# Reading a nanobody interface on a DUF5783 family protein

The target is a DUF5783 family protein from Halomicroarcula laminariae, possibly one domain of it, and the binder is a nanobody (VHH). A computer model judges the effects on binding, so all structures and outcomes are calculated rather than measured.

Target: MTDFDPEQFEDKYANYFPQLQKAYQQAFEVMNDRYDSELVHAIDQQILNESEPFYDDDQGFYVELPESPVDRLTAIIVDDEKLSTVLEEYVGQIETELHDIFGVER

Starting nanobody: QVQLVESGGGLVQPGGSLRLSCAASGFTFSKFALNWYRQVPGQGLEWVTSILLKGKTNYADSVKGRFTVSRDNPKSTVSLQMNSLKPEDTGVYYCMAVRLGAYAFQHWGQGTQVTVSS

Here is the predicted structure of the unmutated complex.
Amino acid sequence: MTDFDPEQFEDKYANYFPQLQKAYQQAFEVMNDRYDSELVHAIDQQILNESEPFYDDDQGFYVELPESPVDRLTAIIVDDEKLSTVLEEYVGQIETELHDIFGVER
Amino acid sequence: QVQLVESGGGLVQPGGSLRLSCAASGFTFSKFALNWYRQVPGQGLEWVTSILLKGKTNYADSVKGRFTVSRDNPKSTVSLQMNSLKPEDTGVYYCMAVRLGAYAFQHWGQGTQVTVSS
Repeated sequence: MTDFDPEQFEDKYANYFPQLQKAYQQAFEVMNDRYDSELVHAIDQQILNESEPFYDDDQGFYVELPESPVDRLTAIIVDDEKLSTVLEEYVGQIETELHDIFGVER
Repeated sequence: QVQLVESGGGLVQPGGSLRLSCAASGFTFSKFALNWYRQVPGQGLEWVTSILLKGKTNYADSVKGRFTVSRDNPKSTVSLQMNSLKPEDTGVYYCMAVRLGAYAFQHWGQGTQVTVSS
């Protein structure tokens, strides 16, 4: 469990890069086990590679997606409704991993 | 091969200005957050500023109002405009690019010297 300082999260890539990467990697493993591997890889490579993790005292950890995230997926064909559902679950998993790794209650 | 090359450093008098540039190659620049750090004599490595994928900027308190970071994705460059320079801004300035995901990367430049002296 990492000692978390919200002020040090302003410099998150210098202070917390291993923890941030661990959150994304662990969420990927969960999603890859739950859903089709080609879909999960495409979401990671085409949508989440442009995401940003943030922290707010009221919300906790949250992940911002790039604009029009559903439209960015071109590597495979998938129903937009299914893509939106899987993407929401994946983002939620990253946020859960961040809370767990940093020891912050939701 | 991934490269980050800083330029624009030099000797400048207090109150002067410099513009640093960091040219990137070997990776998809638009997918990376860009950061400036400095190695200040006697203080170690200090974060200066970040510019995120959507253009949001954050600055260390010591440089707010004096420094401005910007990025030019078509040219794969990040720039740091430094105004009202002080002797305590002296150091080696590094750019750093970072991307998260299932497979994430962090890349550092080799640095450019900035010296603020009378």

Numbering runs sequentially along each chain, without an antibody scheme. The nanobody's CDR3 lies against the target's helices: V98 meets target Y13 and F17, and L100 meets these plus L20, Y24 and P53. In CDR2, L52 rests on target strand residues E52 and F54, and K54 hydrogen-bonds to the backbone of target L65. CDR1 contributes K31 and A33, while framework residues Y37 and W47 reach target D11.

Each step makes several changes to the running best, initially this design. Changes always name nanobody residues.

## Step 1: K56R/R99Q/A102S

The predicted effect is positive. In CDR3, S102 keeps alanine's contact with target F28 and its backbone hydrogen bond to target D44, and adds a side-chain bond to D44, plausibly because a hydroxyl suits that carboxylate. R56 in CDR2 settles against target F54, which lysine only grazed, and Q99 still meets target N49. All three changes enter the running best.

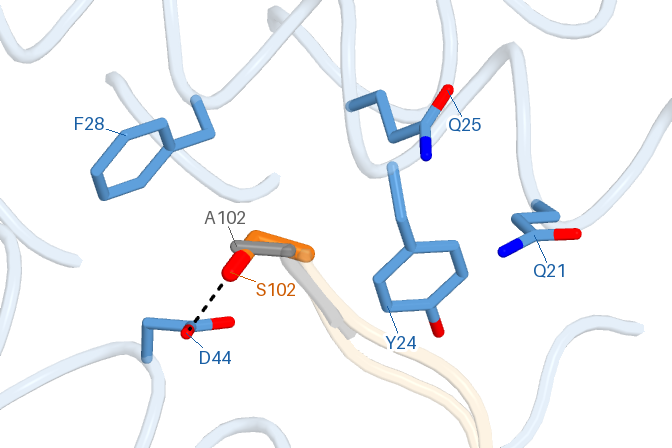
A102S near target F28 and D44, with the old side chain gray, the new one orange and target residues blue. These views use one predicted model apiece and draw its polar contacts as dashes; the description keeps to bonds found in a majority of the models.

## Step 2: Y59F/V98N/Q99L

Here the predicted effect is strongly negative. The model cannot place the variant reliably, so its contacts are unknown. Asparagine puts a polar amide where V98 touched the rings of target Y13 and F17, a likely cost, although the other changes may contribute.

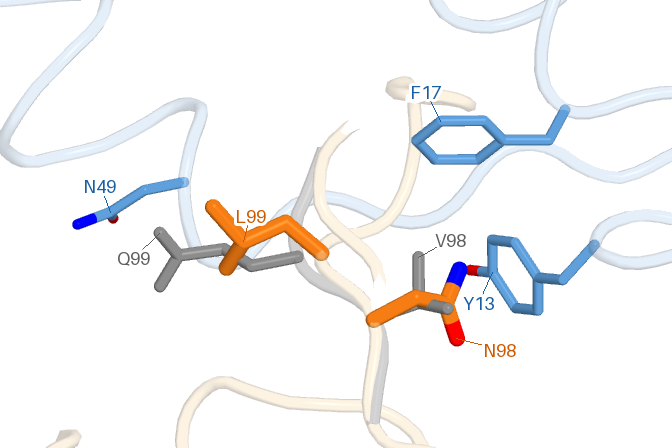
V98N and Q99L near target Y13, F17 and N49, with the variant laid onto the earlier design's pose.

## Step 3: K31Y/R56L/V98I

This trio has a strongly negative predicted effect, with no dependable binding arrangement. It removes positive charges beside target E50 and F54 and enlarges residue 98. Isoleucine is just one carbon bigger than valine, but we cannot tell whether that matters here.

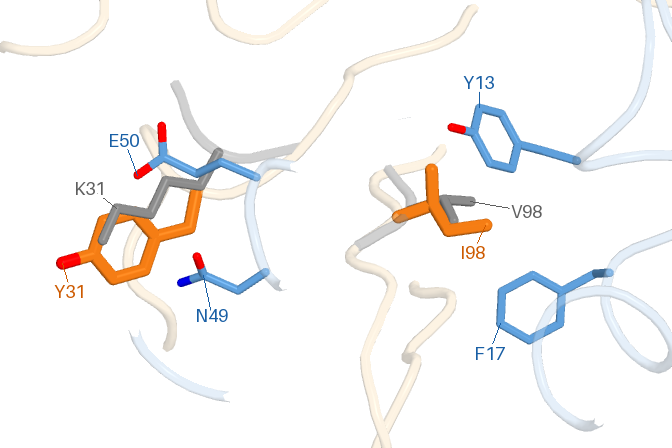
V98I and K31Y with target Y13, F17, N49 and E50.

## Step 4: L53Q/V98Y/L100V

The prediction is strongly negative, and the nanobody's placement is again uncertain. Residue 98 grows while residue 100 shrinks, so the pair may no longer fit the hydrophobic surface around target Y13. Residue 53, beside target E50, also turns polar.

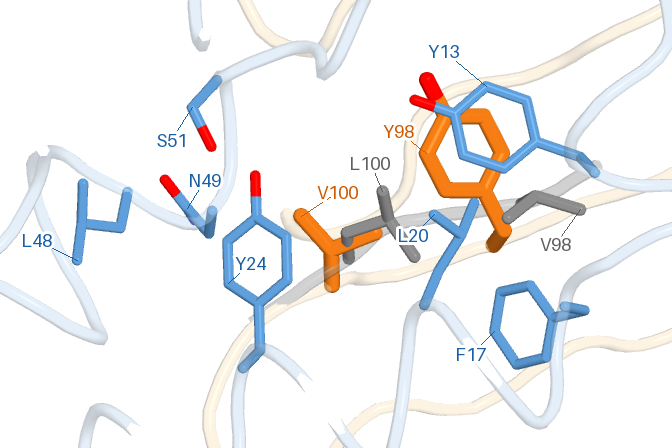
L100V and V98Y with target Y13, F17, L20 and Y24.

## Step 5: N58H/M96V/V98F

Together these changes give a strongly negative predicted effect. F98 touches target Y13 and F17 as valine did, V96 loses a faint contact with Y13, and H58 brushes target E10. Nanobody W47 leaves E10, while L100 gains F17. These modest shifts do not explain so large a drop.

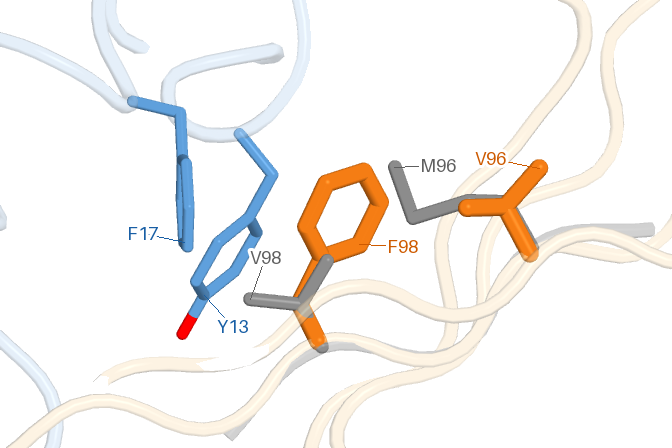
V98F and M96V beside target Y13 and F17.

## Step 6: K31N/Q99L/S102Q

The predicted effect is negative, and large. N31 gives up lysine's contact with target E50, and Q102 lacks serine's side-chain hydrogen bond to target D44. L99 stays against target N49. Nanobody W47, L52 and R56 also lose contacts, suggesting that the disturbance spreads beyond the changed sites.

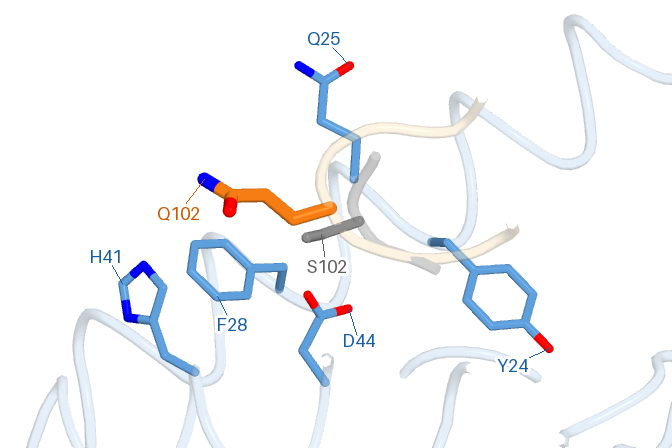
S102Q with target Y24, F28 and D44.

## Step 7: A33D/L100M/G101S

These come out negative in the prediction. D33 gains a hydrogen bond to target Y13 but sits near target E52, and repulsion between the two acids may outweigh it. M100 preserves leucine's partners, and S101 makes only glancing contacts. The running best remains that of step 1.

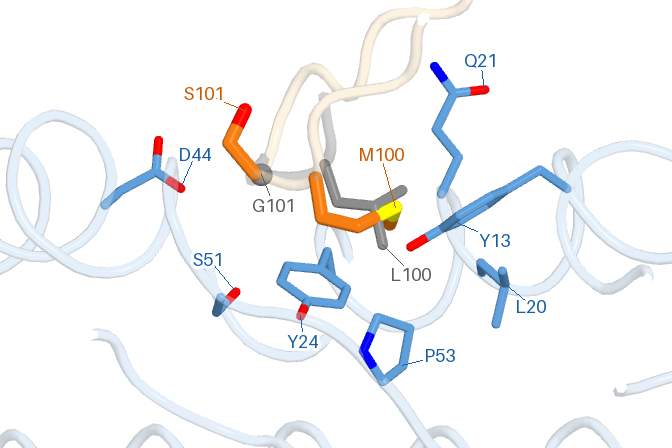
L100M and G101S with target Y13, L20, Y24, D44 and P53.

## Step 8: A33S/A104S

For this pair the predicted effect is positive. S33 trades alanine's contact with target Y13 for a hydrogen bond to target E52. Unlike aspartate, a neutral hydroxyl can approach that acid without repulsion, which may explain the gain. S104 stays against target F17 and Q21, and nanobody L100 regains F17. Both serines join the running best.

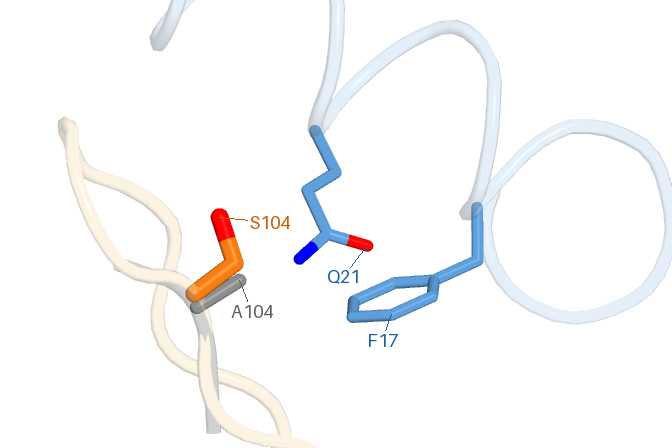
A104S beside target F17 and Q21.

## Step 9: S33L/R56K/S102N

A negative effect is predicted. L33 cannot hydrogen-bond to target E52, and N102 loses the side-chain bond to target D44. K56 keeps the salt bridge that R56 now makes with target E64, but leaves target F54. Nanobody K31 and L52 lose contacts too, so the cost may be spread widely.

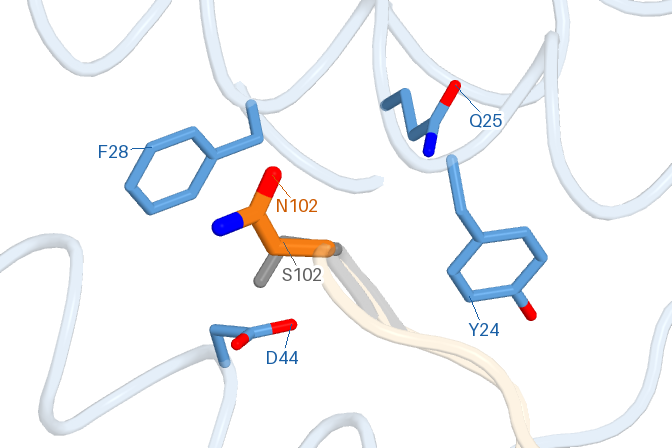
S102N with target Y24, F28 and D44.

## Step 10: G101S/F105Q/Q106V

The predicted effect of these CDR3 changes is positive. S101 rests against target N49, where glycine only skimmed several neighbours. V106 keeps contact with target F17 and may suit its ring better than glutamine, while Q105 makes no steady contact. G101S also appeared in step 7, a reminder that an outcome belongs to the whole combination. All three are carried forward.

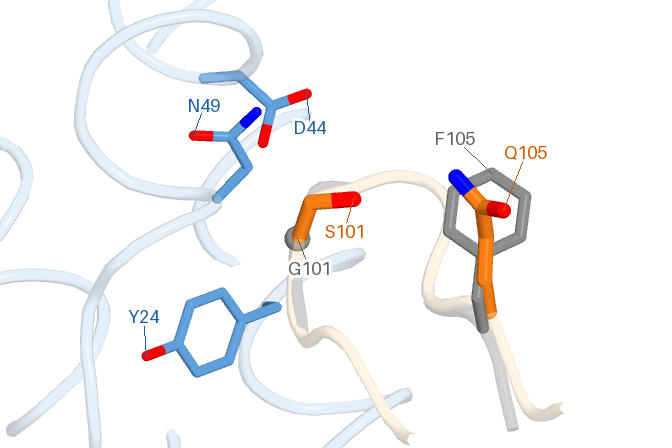
G101S and F105Q, shown with target Y24, D44 and N49.

## Step 11: V98Y/L100M

The model predicts a strongly negative effect. Y98 loses target F17, and M100 loses both F17 and target P53. The hydrogen bonds from nanobody S33 and K54 also vanish. Since methionine kept leucine's partners in step 7, the bulky tyrosine is the likelier disturbance, though it is not tested alone.

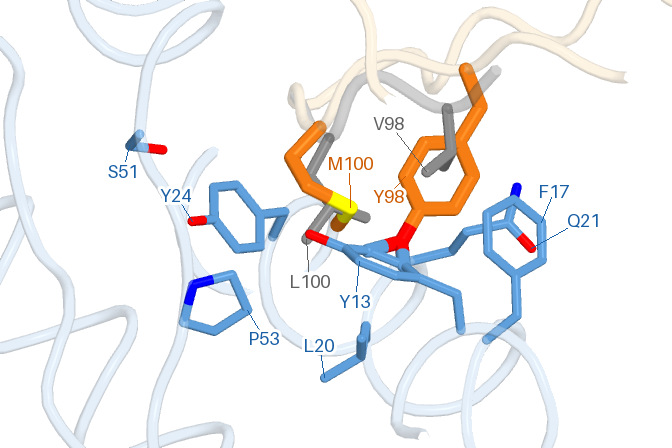
L100M and V98Y with target Y13, F17, L20, Y24 and P53.

## Step 12: N58R/Y103E

This time the predicted effect is about neutral. R58 in CDR2 turns a faint contact with target E10 into a salt bridge, and residue 103 has no steady partner before or after. Water may weaken the new charge pair, or E103 may offset it. Neither change is kept.

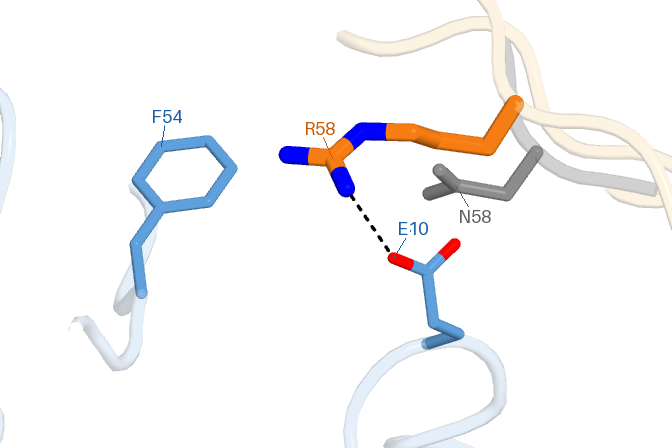
N58R near target E10 and F54.

## Step 13: L53N/S101G

The outcome is a strongly negative predicted effect. N53 replaces leucine's contact with target E50 by a hydrogen bond to its backbone, and G101 lets go of target N49. Nanobody S102 and S104 form new hydrogen bonds to target Q21. Those apparently fail to compensate for the lost snug contacts, and glycine may also loosen the loop.

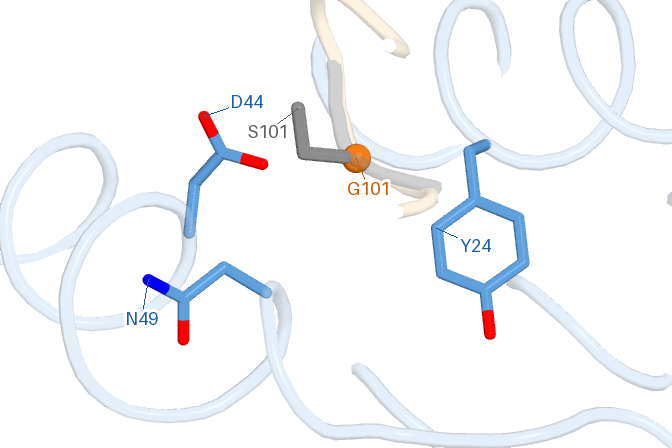
S101G with target Y24, D44 and N49.

## Step 14: S101M/S102F

The predicted effect of the pair is negative. Both side chains reach further, M101 adding target D44 and Q45, and F102 adding target Q25. However, the hydroxyl bond from residue 102 to D44 disappears, and nanobody S104 leaves target Q21. Extra hydrophobic bulk seems a poor trade on this largely polar patch.

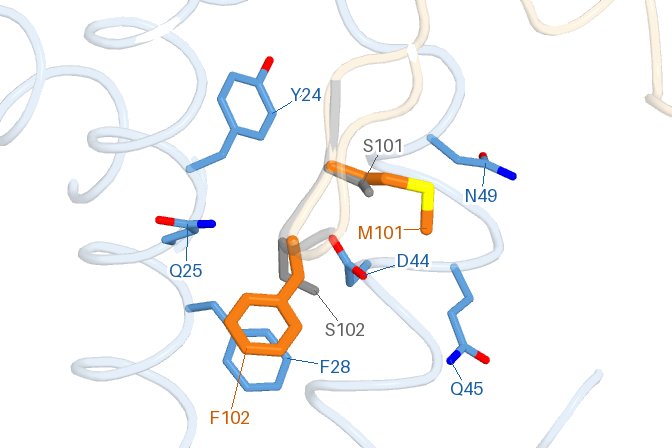
S102F and S101M with target Q25, F28, D44, Q45 and N49.

## Step 15: S33I/K54I

In the prediction, this pair is strongly negative. I33 touches target E52 but cannot hydrogen-bond to it, and I54 loses lysine's bond to the backbone of target L65. Nanobody Q99 also loses its bond to the backbone of target N49. The missing polar links probably account for the drop.

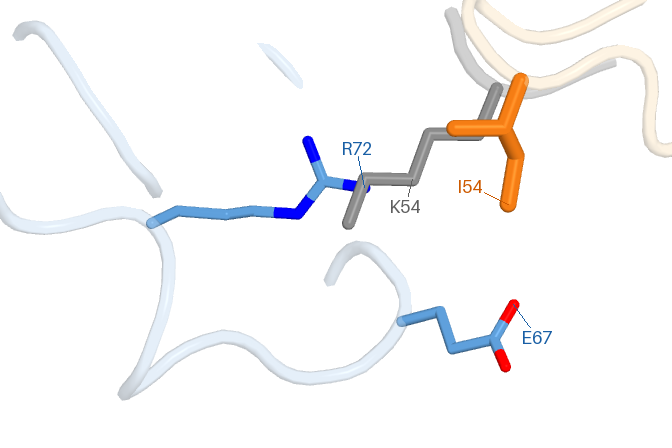
K54I near target E67 and R72, with the old binder laid onto the new pose.

## Step 16: N35P/L52I/L100N

These changes bring a strongly negative predicted effect. N100 hydrogen-bonds to target Y13 and the backbone of target S51, but abandons target F17, L20 and P53. An amide seems a poor substitute for leucine among such hydrophobic neighbours. I52 loses target F54, and P35 may strain the fold while still only brushing Y13.

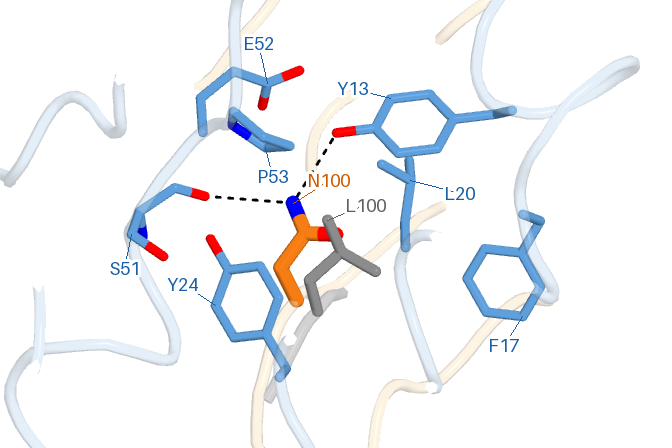
L100N with target Y13, F17, L20, Y24, S51 and P53.

## What this target wants

The overall best is the design from step 10, carrying A33S/K56R/R99Q/G101S/A102S/A104S/F105Q/Q106V. Its predicted effect relative to the start is strongly positive, and its interface is modelled with confidence.

Final nanobody: QVQLVESGGGLVQPGGSLRLSCAASGFTFSKFSLNWYRQVPGQGLEWVTSILLKGRTNYADSVKGRFTVSRDNPKSTVSLQMNSLKPEDTGVYYCMAVQLSSYSQVHWGQGTQVTVSS

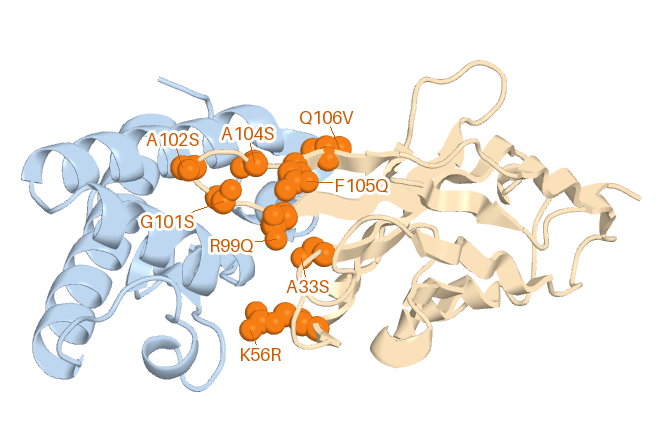
The final complex, with the target pale blue, the nanobody pale orange and side chains that differ from the start as orange spheres.

No change is tested alone, so preferences at single positions are inferences. The predictions favor an aliphatic core in CDR3: compact V98 against target Y13 and F17, and L100 spanning those rings plus L20, Y24 and P53. Every variant that replaces either residue fares worse.

Around that core, they favor small hydroxyl side chains, with S33 bonding to target E52, S102 bonding to target D44 and S101 resting on target N49. They also favor keeping L52 against target F54, K31 and L53 beside target E50, K54 for the backbone of target L65, and R56 for both target F54 and E64.

The predictions argue against an acid facing target E52, larger side chains in place of S33 or S102, and aromatic or polar replacements in the core. An added salt bridge or hydrogen bond is no guarantee of better predicted binding, especially when it displaces a well-fitted hydrophobic contact.